Edits to an antibody Fv against SdhE

The target was the FAD assembly factor SdhE from Wigglesworthia glossinidia brevipalpis.

Target sequence: MKIKNKSMVYWSCRRGMLELDIIINNFFKKEFDFLSNKEKIFFVNMLSYDDIYLYKCLIFNYEPKNKKIKKIIKLIKRSSFSFS

Starting Fv, with heavy chain (HC) and light chain (LC) each numbered sequentially: VH: QVELVQSGAEVKKPGESLKISCKGSGYTFTDYLTGWVRQAPGKGLEWMGIISAADGKTRYSPSFQGQVTISADKSISTAYLQWSSLKASDTAMYYCATVDSDSMALDYWGQGTLVTVSS VL: DIALTQPASVSGSPGQSITISCTGTSSDVEDFEDVSWYQQHPGKAPKLMIYDDSTRASGVSNRFSGSKSGNTASLTISGLQAEDEADYYCSSEIGSSAIYVFGGGTKLTVL

Predicted complex (target, then binder):
């Protein structure tokens, strides 16, 4: 898939909370181009969730019930903890 | 039509360097990921790594991280696989393949490059 | 840590149906997704047959079908023909996107 709106996805990664902004943007820069088309869609849909929900999932280890969101959260957390 | 043409067979000695190539045509090279797969004689397929030609970003199998270098020159639609110091255990057939954006499966394959490393 | 286990060989007679299994190890079932199957004839490059567990690649006969249940994927070949004699590999994306593993391969013999 060609992402003609990658800059739009980049701006959607901007969050009001610093911790979220760092984590989500680092994942986007590092991993987005290696996601399948379905995973890219799941990631973009995840960005529509509010900061409080995403903060719970990414920072406080709340496990999402939706399997598609759970998969993307897992990938983001794995990328964040991999610091190298 | 999509085509991947690889460089010719190589016969090398341990310790020598080598860079083999995979030239794509019939598609926009920068729109696809290109993967490399090894097959030792009589053995199965082993995934080695992948490159995004658009920005040069790579992802390696843990087994091959630090063992080979994958690169690309998008101006000539070519991906490369490179060793700085070959070992006898590098003797294998090496394939390149396109990665399908929907499935992330290896859709179109090159013909293979046989690399023989012996003293 | 994910490995894909396939039987080393299977055989069948022309016209029969056969099934090749591909079992993921016990590490994480969620990492055993989007299974692909490849056919490789001797001396030839592999050919993508099935992707996304069950979707046939373009130009692949409907005699080939894929399925998955739990941590086991299956490739079924119906109406077995001599030209189906080849090695078959499953593969799965593991952990991070674009990190793959192949099964050990299954040699299909048509008797």
């Amino acid at each position: 898939m060609k992402i003609k709106n990658k800059s739009m996805v980049y701006w959607s990664c901007r969050r009001g909370m610093l911790e979220l902004d760092i984590i989500i943007n680092n994942f986007f820069k590092k991993e987005f181009d290696f996601l399948s088309n379905k995973e890219k869609i799941f990631f973009v849909n995840m960005l529509s969730y509010d900061d409080i929900y995403l903060y719970k999932c990414l920072i406080f280890n709340y496990e999402p019930k939706n399997k598609k969101i759970k998969k993307i959260i897992k990938l983001i957390k794995r990328s964040s903890f991999s610091f190298s | 039509q999509v085509e991947l043409v690889q460089s010719g067979a190589e016969v090398k000695k341990p310790g020598e360097s080598l860079k083999i190539s995979c030239k794509g045509s019939g598609y926009t090279f920068t729109d696809y990921l290109t993967g490399w797969v090894r097959q030792a004689p009589g053995k199965g397929l082993e995934w080695m790594g992948i490159i995004s030609a658009a920005d040069g970003k790579t992802r390696y199998s843990p087994s091959f991280q630090g063992q080979v270098t994958i690169s690309a020159d998008k101006s000539i639609s070519t991906a490369y696989l490179q060793w700085s110091s070959l070992k006898a255990s590098d003797t294998a057939m090496y394939y390149c393949a396109t990665v399908d954006s929907d499935s992330m499966a290896l859709d179109y394959w090159g013909q293979g490059t046989l690399v023989t490393v012996s003293s | 840590d994910i490995a894909l286990t396939q039987p080393a060989s299977v055989s069948g007679s022309p016209g029969q149906s056969i099934t090749i299994s591909c079992t993921g190890t016990s590490s994480d079932v969620e990492d055993f997704e989007d299974v692909s199957w490849y056919q490789q004839h001797p001396g030839k490059a592999p050919k993508l047959m099935i992707y996304d567990d069950s979707t046939r690649a373009s130009g692949v006969s409907n005699r080939f079908s894929g399925s998955k249940s739990g941590n086991t994927a299956s490739l079924t070949i119906s109406g077995l023909q001599a030209e189906d004699e080849a090695d078959y590999y499953c593969s799965s994306e593991i952990g991070s996107s674009a990190i793959y593993v192949f099964g050990g391969g299954t040699k299909l013999t048509v008797l």

All complexes described here were modelled, and their binding outcomes were predicted rather than measured.

Mutant 1. LC S96V left predicted binding as poor as that of the start. The edit exchanged a small hydroxyl side chain in CDR-L3 for a branched, nonpolar one. Neither Fv could be placed reliably on the target, so there were no contacts to compare, and the start remained the running best.

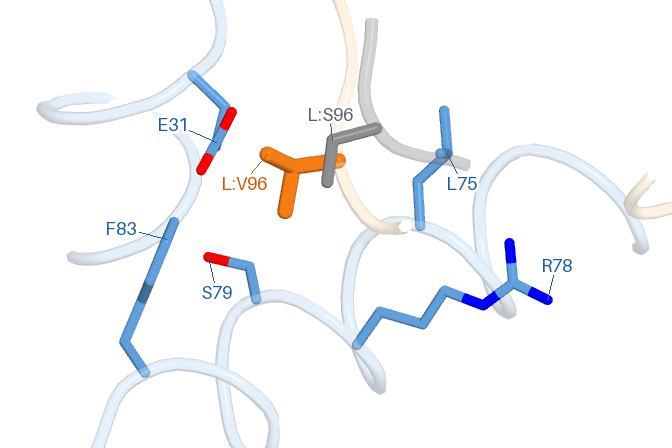
LC S96V is shown with target Glu31, Leu75 and Arg78, with the old side chain gray, the new one orange and the target's residues blue. Each close-up shows one of several predicted models, with close polar atoms joined by dashes; a bond that most other predictions lack is treated as absent in the text.

Mutant 2. With HC L33Y, HC K57W and LC E30D, predicted affinity stayed equally low. These edits put aromatic rings into CDR-H1 and CDR-H2, removed a positive charge and shortened an acidic side chain in CDR-L1. The binding mode was still uncertain, and none was kept.

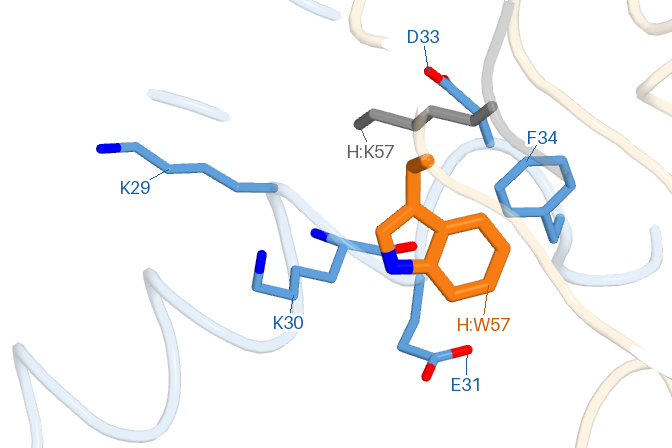
HC K57W is shown with target Lys29, Lys30, Asp33 and Phe34.

Mutant 3. HC S101G, HC M104K and LC E33D made no difference to predicted binding. CDR-H3 lost a hydroxyl and gained a positive charge, while an acid in CDR-L1 became shorter. Without a dependable complex, their separate effects could not be read, and the start was retained.

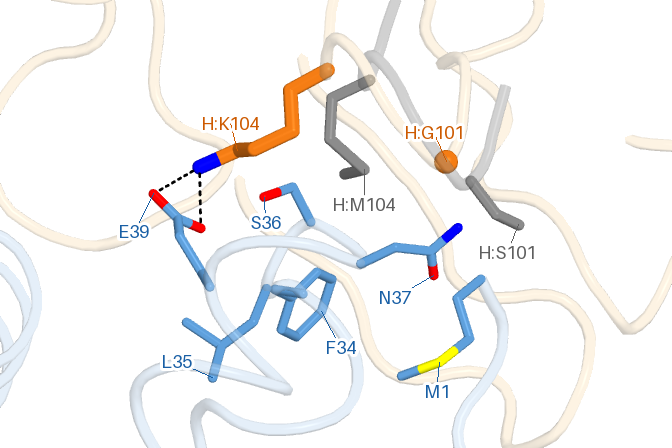
HC M104K and HC S101G appear with target Phe34, Ser36, Asn37 and Glu39.

Mutant 4. After HC D31W, predicted affinity was as weak as before. A large indole replaced a small carboxylate in CDR-H1, offering more surface to bury, but the Fv still found no well-defined site. The edit was dropped.

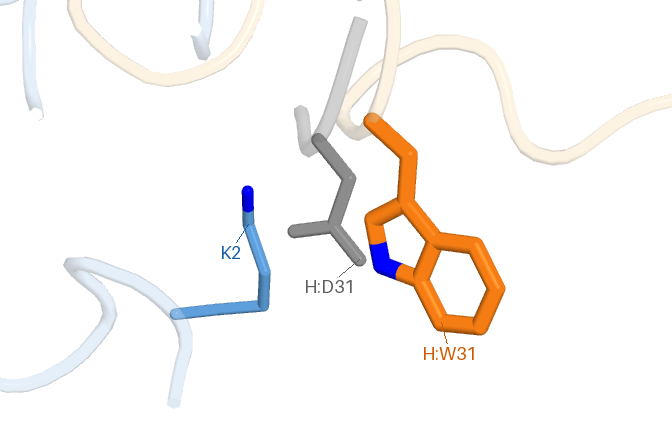
HC D31W is shown with target Lys2.

Mutant 5. HC R59V, LC E33Y and LC A98I left predicted binding unchanged. They removed charges from CDR-H2 and CDR-L1 and added hydrophobic bulk to CDR-L3. This less polar surface gave no trustworthy contacts, and the start stayed the running best.

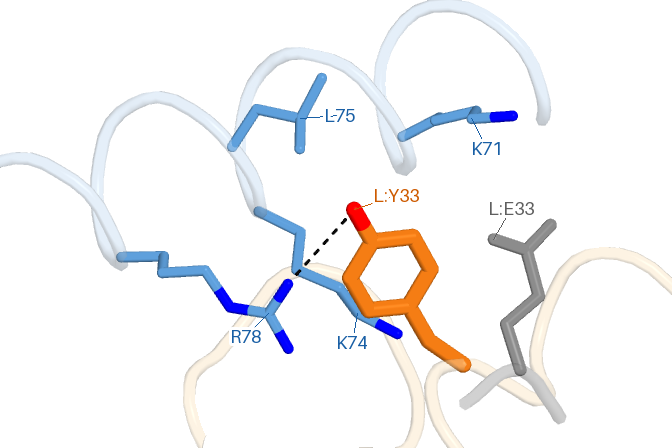
LC E33Y is shown with target Lys71, Lys74, Leu75 and Arg78, with the old binder laid onto the new pose.

Mutant 6. HC R59H, HC D102I and LC S97V brought no change in predicted affinity. Histidine replaced a long, basic side chain in CDR-H2, and both CDR3 loops traded a polar residue for a branched, nonpolar one. The placement remained unresolved, and the edits were discarded.

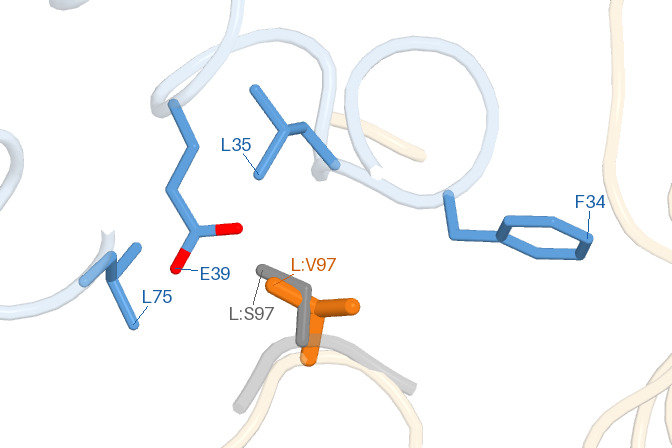
LC S97V appears with target Phe34, Leu35, Glu39 and Leu75.

Mutant 7. HC S101G, on its own, was predicted to strengthen binding. The Fv now took up a defined position, with the backbone of HC Gly101 hydrogen-bonded to the backbone of target Asn37. Glycine allows close approach and unusual backbone angles, either of which may have helped CDR-H3 make this bond. The same edit had been present in mutant 3, where one or both of its companions apparently masked the benefit. This mutant became the running best.

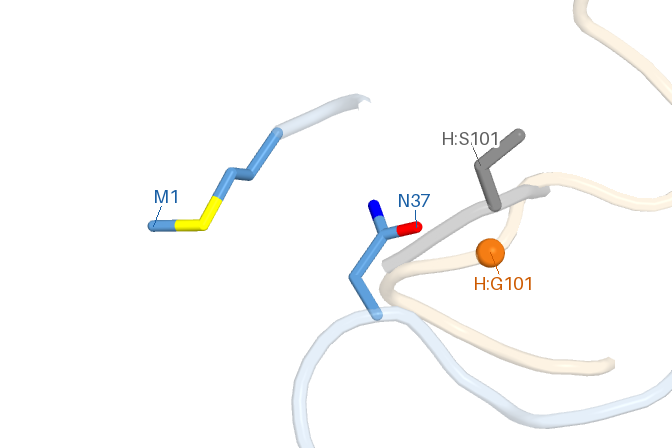
HC S101G is shown with target Met1 and Asn37.

Mutant 8. With HC G101S, HC D102S and LC S97N, predicted affinity fell. In the running best, HC Gly101 and HC Asp102 both hydrogen-bonded to target Asn37, and LC Ser97 brushed target Phe34, Leu35 and Glu39. The mutant could no longer be placed reliably. Undoing the glycine was a likely cause, given mutant 7, although the other edits may have contributed. None was kept.

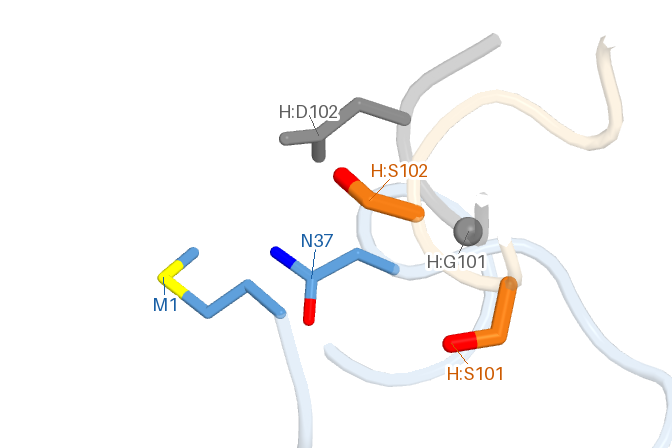
HC D102S and HC G101S are shown with target Met1 and Asn37.

Mutant 9. HC D55E and LC D34Y together raised predicted affinity. In CDR-H2, HC Glu55 kept the aspartate's salt bridge to target Lys6, along with its closeness to the like charge of target Asp33. In CDR-L1, LC Tyr34 grazed target Glu39 and Lys71, where the aspartate had made no lasting contact. Elsewhere, HC Lys57 gained a salt bridge to target Asp33, and LC Ser96 hydrogen-bonded to target Glu39 and rested against Leu75. The gain may have come from better overall seating, and neither edit could be credited alone. Both were carried forward.

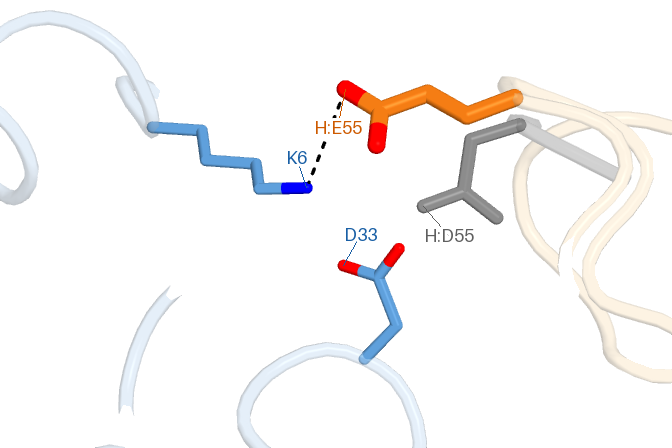
HC D55E appears with target Lys6 and Asp33.

Mutant 10. HC M104K with LC E30D was predicted to weaken binding. HC Met104 had lain against target Ser36. The lysine kept that contact, reached target Leu35, hydrogen-bonded to the Phe34 backbone and formed a salt bridge with Glu39. The shorter LC Asp30 held target Lys74 but lost Arg78. LC Asp28 also paired with target Lys74, while LC Glu93 came near the like charge of target Glu39. That repulsion, the lost salt bridge or the cost of stripping water from lysine may have outweighed the additions, but the contacts did not settle the matter. Mutant 9 remained the running best.

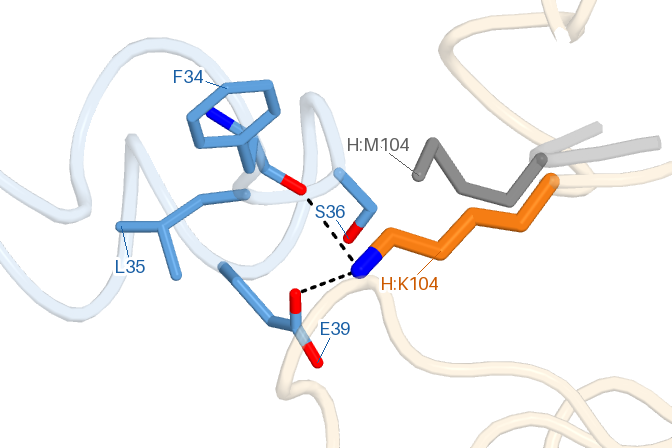
HC M104K is shown with target Phe34, Leu35, Ser36 and Glu39.

Mutant 11. After HC S52Y, HC K57Y and LC E30W, predicted affinity fell sharply. HC Ser52 had only skimmed target Asp33. HC Lys57, though near the positive target Lys6, had paired with Asp33, bonded to the Lys29 backbone and leaned on Phe34. LC Glu30 had formed salt bridges with target Lys74 and Arg78. With large aromatics at these positions, no reliable complex emerged, perhaps because the rings crowded CDR-H2 while charge pairing was also removed. The edits were rejected.

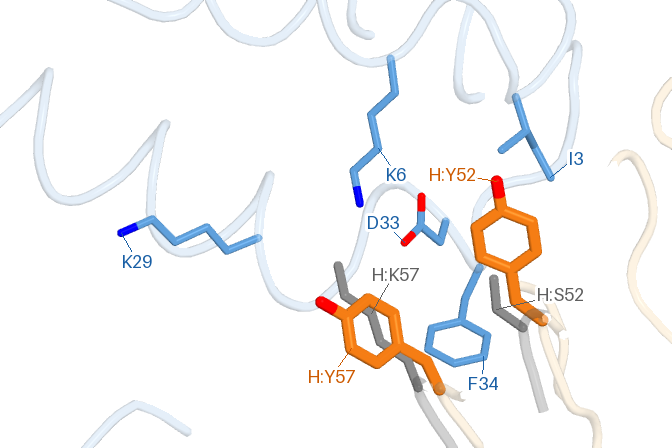
HC K57Y and HC S52Y appear with target Lys6, Lys29, Asp33 and Phe34.

Mutant 12. HC L33Y, HC K57S and LC S96V were predicted to strengthen binding slightly. HC Leu33 had touched only target Phe34, whereas the tyrosine lay against both Asp33 and Phe34 and hydrogen-bonded to the Asp33 backbone and to Lys40. HC Ser57 stayed against target Phe34 and replaced the salt bridge to Asp33 with a hydrogen bond, losing both the bond to Lys29 and the repulsion from Lys6. LC Val96 gave up the serine's contacts with target Glu39 and Leu75 and just grazed Glu31. Elsewhere, HC Glu55 settled against target Asp33 and LC Ser97 against target Phe34, while LC Glu30 lost target Arg78. This mixture of gains and losses may explain the small net effect. All three edits entered the running best.

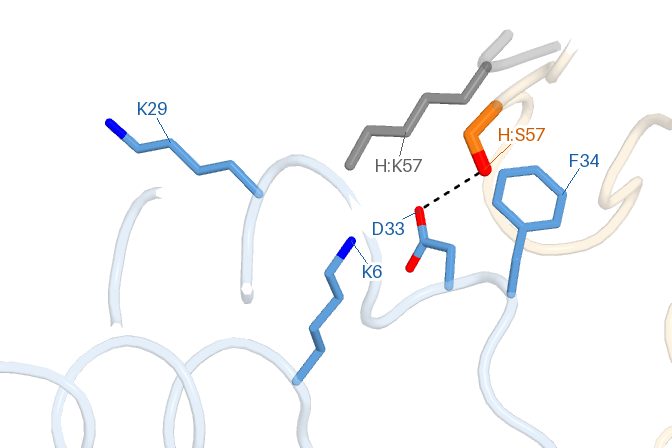
HC K57S is shown with target Lys6, Lys29, Asp33 and Phe34.

Mutant 13. HC I50Y alone caused a steep fall in predicted affinity. The isoleucine in CDR-H2 had made a nonpolar contact with target Phe34, and with tyrosine the Fv lost its defined position. The longer, rigid side chain probably took up space that the target's ring needed. Isoleucine was retained.

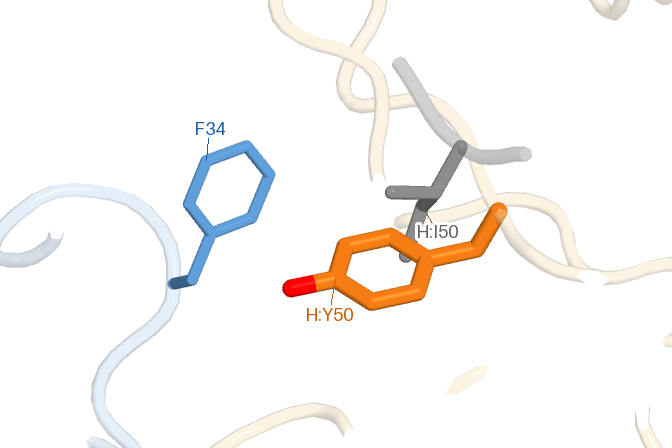
HC I50Y is shown with target Phe34.

Mutant 14. HC M104E, LC E30G and LC S97P were predicted to weaken binding greatly. HC Met104 had rested on target Ser36 and LC Ser97 on target Phe34, while LC Glu30 had no persistent partner in the running best. The mutant gave no dependable complex. A glutamate at HC position 104 might have been repelled by target Glu39, which lysine had reached from there, but the edits were not separated. Mutant 12 stayed the running best.

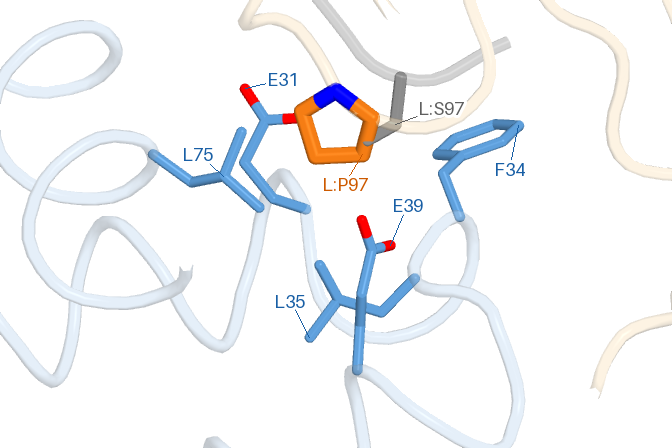
LC S97P appears with target Glu31, Phe34, Leu35 and Leu75.

Mutant 15. With HC A53P and LC S97P, predicted affinity rose a little. HC position 53, in CDR-H2, made no stable target contact as either residue. LC Pro97 kept the serine's contact with target Phe34 and added Leu35 and Leu75, nonpolar partners suited to its ring. LC Tyr34 also came against target Ser36, and the LC Gly95 backbone bonded to target Arg78. Either proline may have helped by stiffening its loop. Since LC S97P was tolerated here, the loss in mutant 14 more likely involved the other edits made there. Both prolines were carried forward.

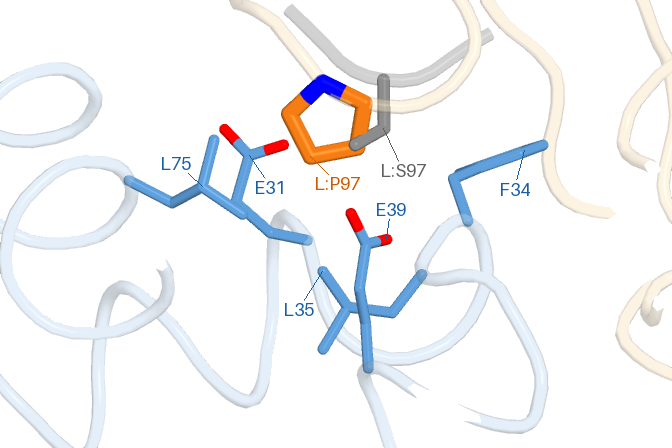
LC S97P is shown with target Phe34, Leu35, Glu39 and Leu75.

Mutant 16. LC E93Y alone produced a large rise in predicted affinity. The glutamate in CDR-L3 had sat close to target Glu39, one negative charge beside another. Tyrosine removed that conflict and hydrogen-bonded to the backbone of target Phe34. Nearby, LC Val96 now nestled against target Phe27, Glu31 and Leu75. In exchange, LC Glu30 lost a salt bridge to target Lys70, LC Gly95 its bond to target Arg78, and LC Pro97 its contact with target Phe34. Relief of repulsion, the new bond and better loop packing probably all contributed. This mutant became the running best.

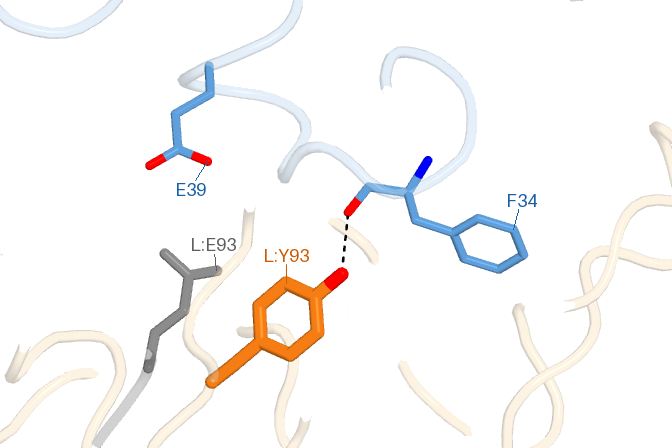
LC E93Y is shown with target Phe34 and Glu39.

Mutant 17. HC I51E and LC V96K lowered predicted affinity. HC Ile51, in CDR-H2, had lightly touched target Phe34, and the glutamate found no steady partner. LC Val96 had fitted against target Phe27, Glu31, Leu75, Arg78 and Ser79, with its backbone bonded to Arg78. The lysine lost all of this and sat near the positive target Lys30. HC Asp31, Ser57 and Asp102 gained contacts with target Lys2, Asp33 and Met1, respectively, but HC Tyr33, HC Ser52 and LC Tyr93 lost theirs with target Phe34. The new charges seemed to have shifted the Fv on its site, and neither edit was kept.

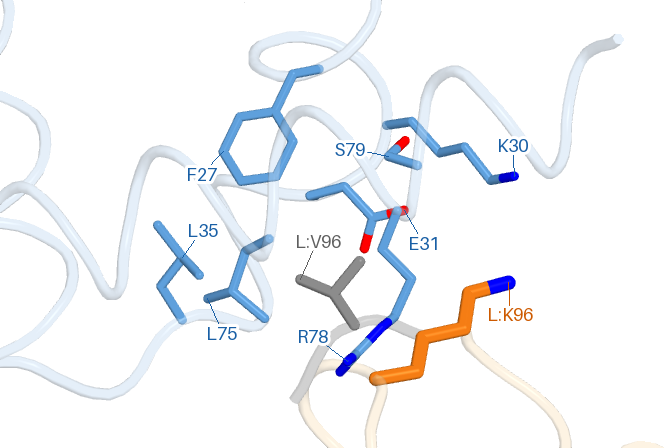
LC V96K appears with target Phe27, Lys30, Glu31, Leu75 and Arg78.

The best design overall was mutant 16, with predicted binding far stronger than that of the start and a confidently modelled interface. It carried HC L33Y, A53P, D55E, K57S and S101G, together with LC D34Y, E93Y, S96V and S97P.

Final sequence: VH: QVELVQSGAEVKKPGESLKISCKGSGYTFTDYYTGWVRQAPGKGLEWMGIISPAEGSTRYSPSFQGQVTISADKSISTAYLQWSSLKASDTAMYYCATVDGDSMALDYWGQGTLVTVSS VL: DIALTQPASVSGSPGQSITISCTGTSSDVEDFEYVSWYQQHPGKAPKLMIYDDSTRASGVSNRFSGSKSGNTASLTISGLQAEDEADYYCSSYIGVPAIYVFGGGTKLTVL

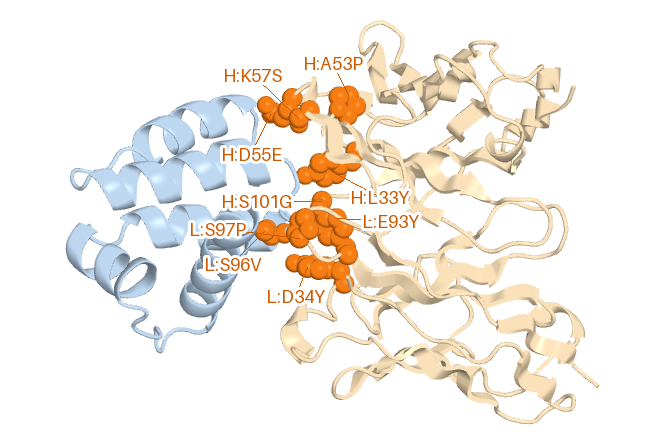
The whole final complex is shown with the target pale blue, the binder pale orange and the side chains that differ from the start as orange spheres.

The predictions favored a binder that enclosed the target loop from Asp33 to Ser36, especially Phe34. HC Tyr33, Ile50, Ser52, Ser57 and Arg59 and LC Ala98 surrounded that residue, while HC Tyr33 and LC Tyr93 hydrogen-bonded to the loop's backbone. Single edits gave the firmest preferences: glycine at HC 101 for the backbone bond to target Asn37, tyrosine over glutamate at LC 93, and isoleucine over tyrosine at HC 50.

Around this core, where the evidence came from combined edits and modelled contacts, the predictions favored compact nonpolar residues at LC 96 and 97 toward target Leu75, methionine at HC 104 against target Ser36, and tyrosine at LC 34 to bond with target Ser36 and Glu39. Acids suited the target's basic helical surfaces, with HC Glu55 facing target Lys6, and LC Asp28, Glu30, Asp31 and Glu33 facing the patch of target Lys71, Lys74 and Arg78. The changes to avoid, by these predictions, were an acid at LC 93, a bulky ring at HC 50 and, less certainly, large aromatics at HC 52, HC 57 or LC 30 and new charges at HC 51, HC 104 or LC 96.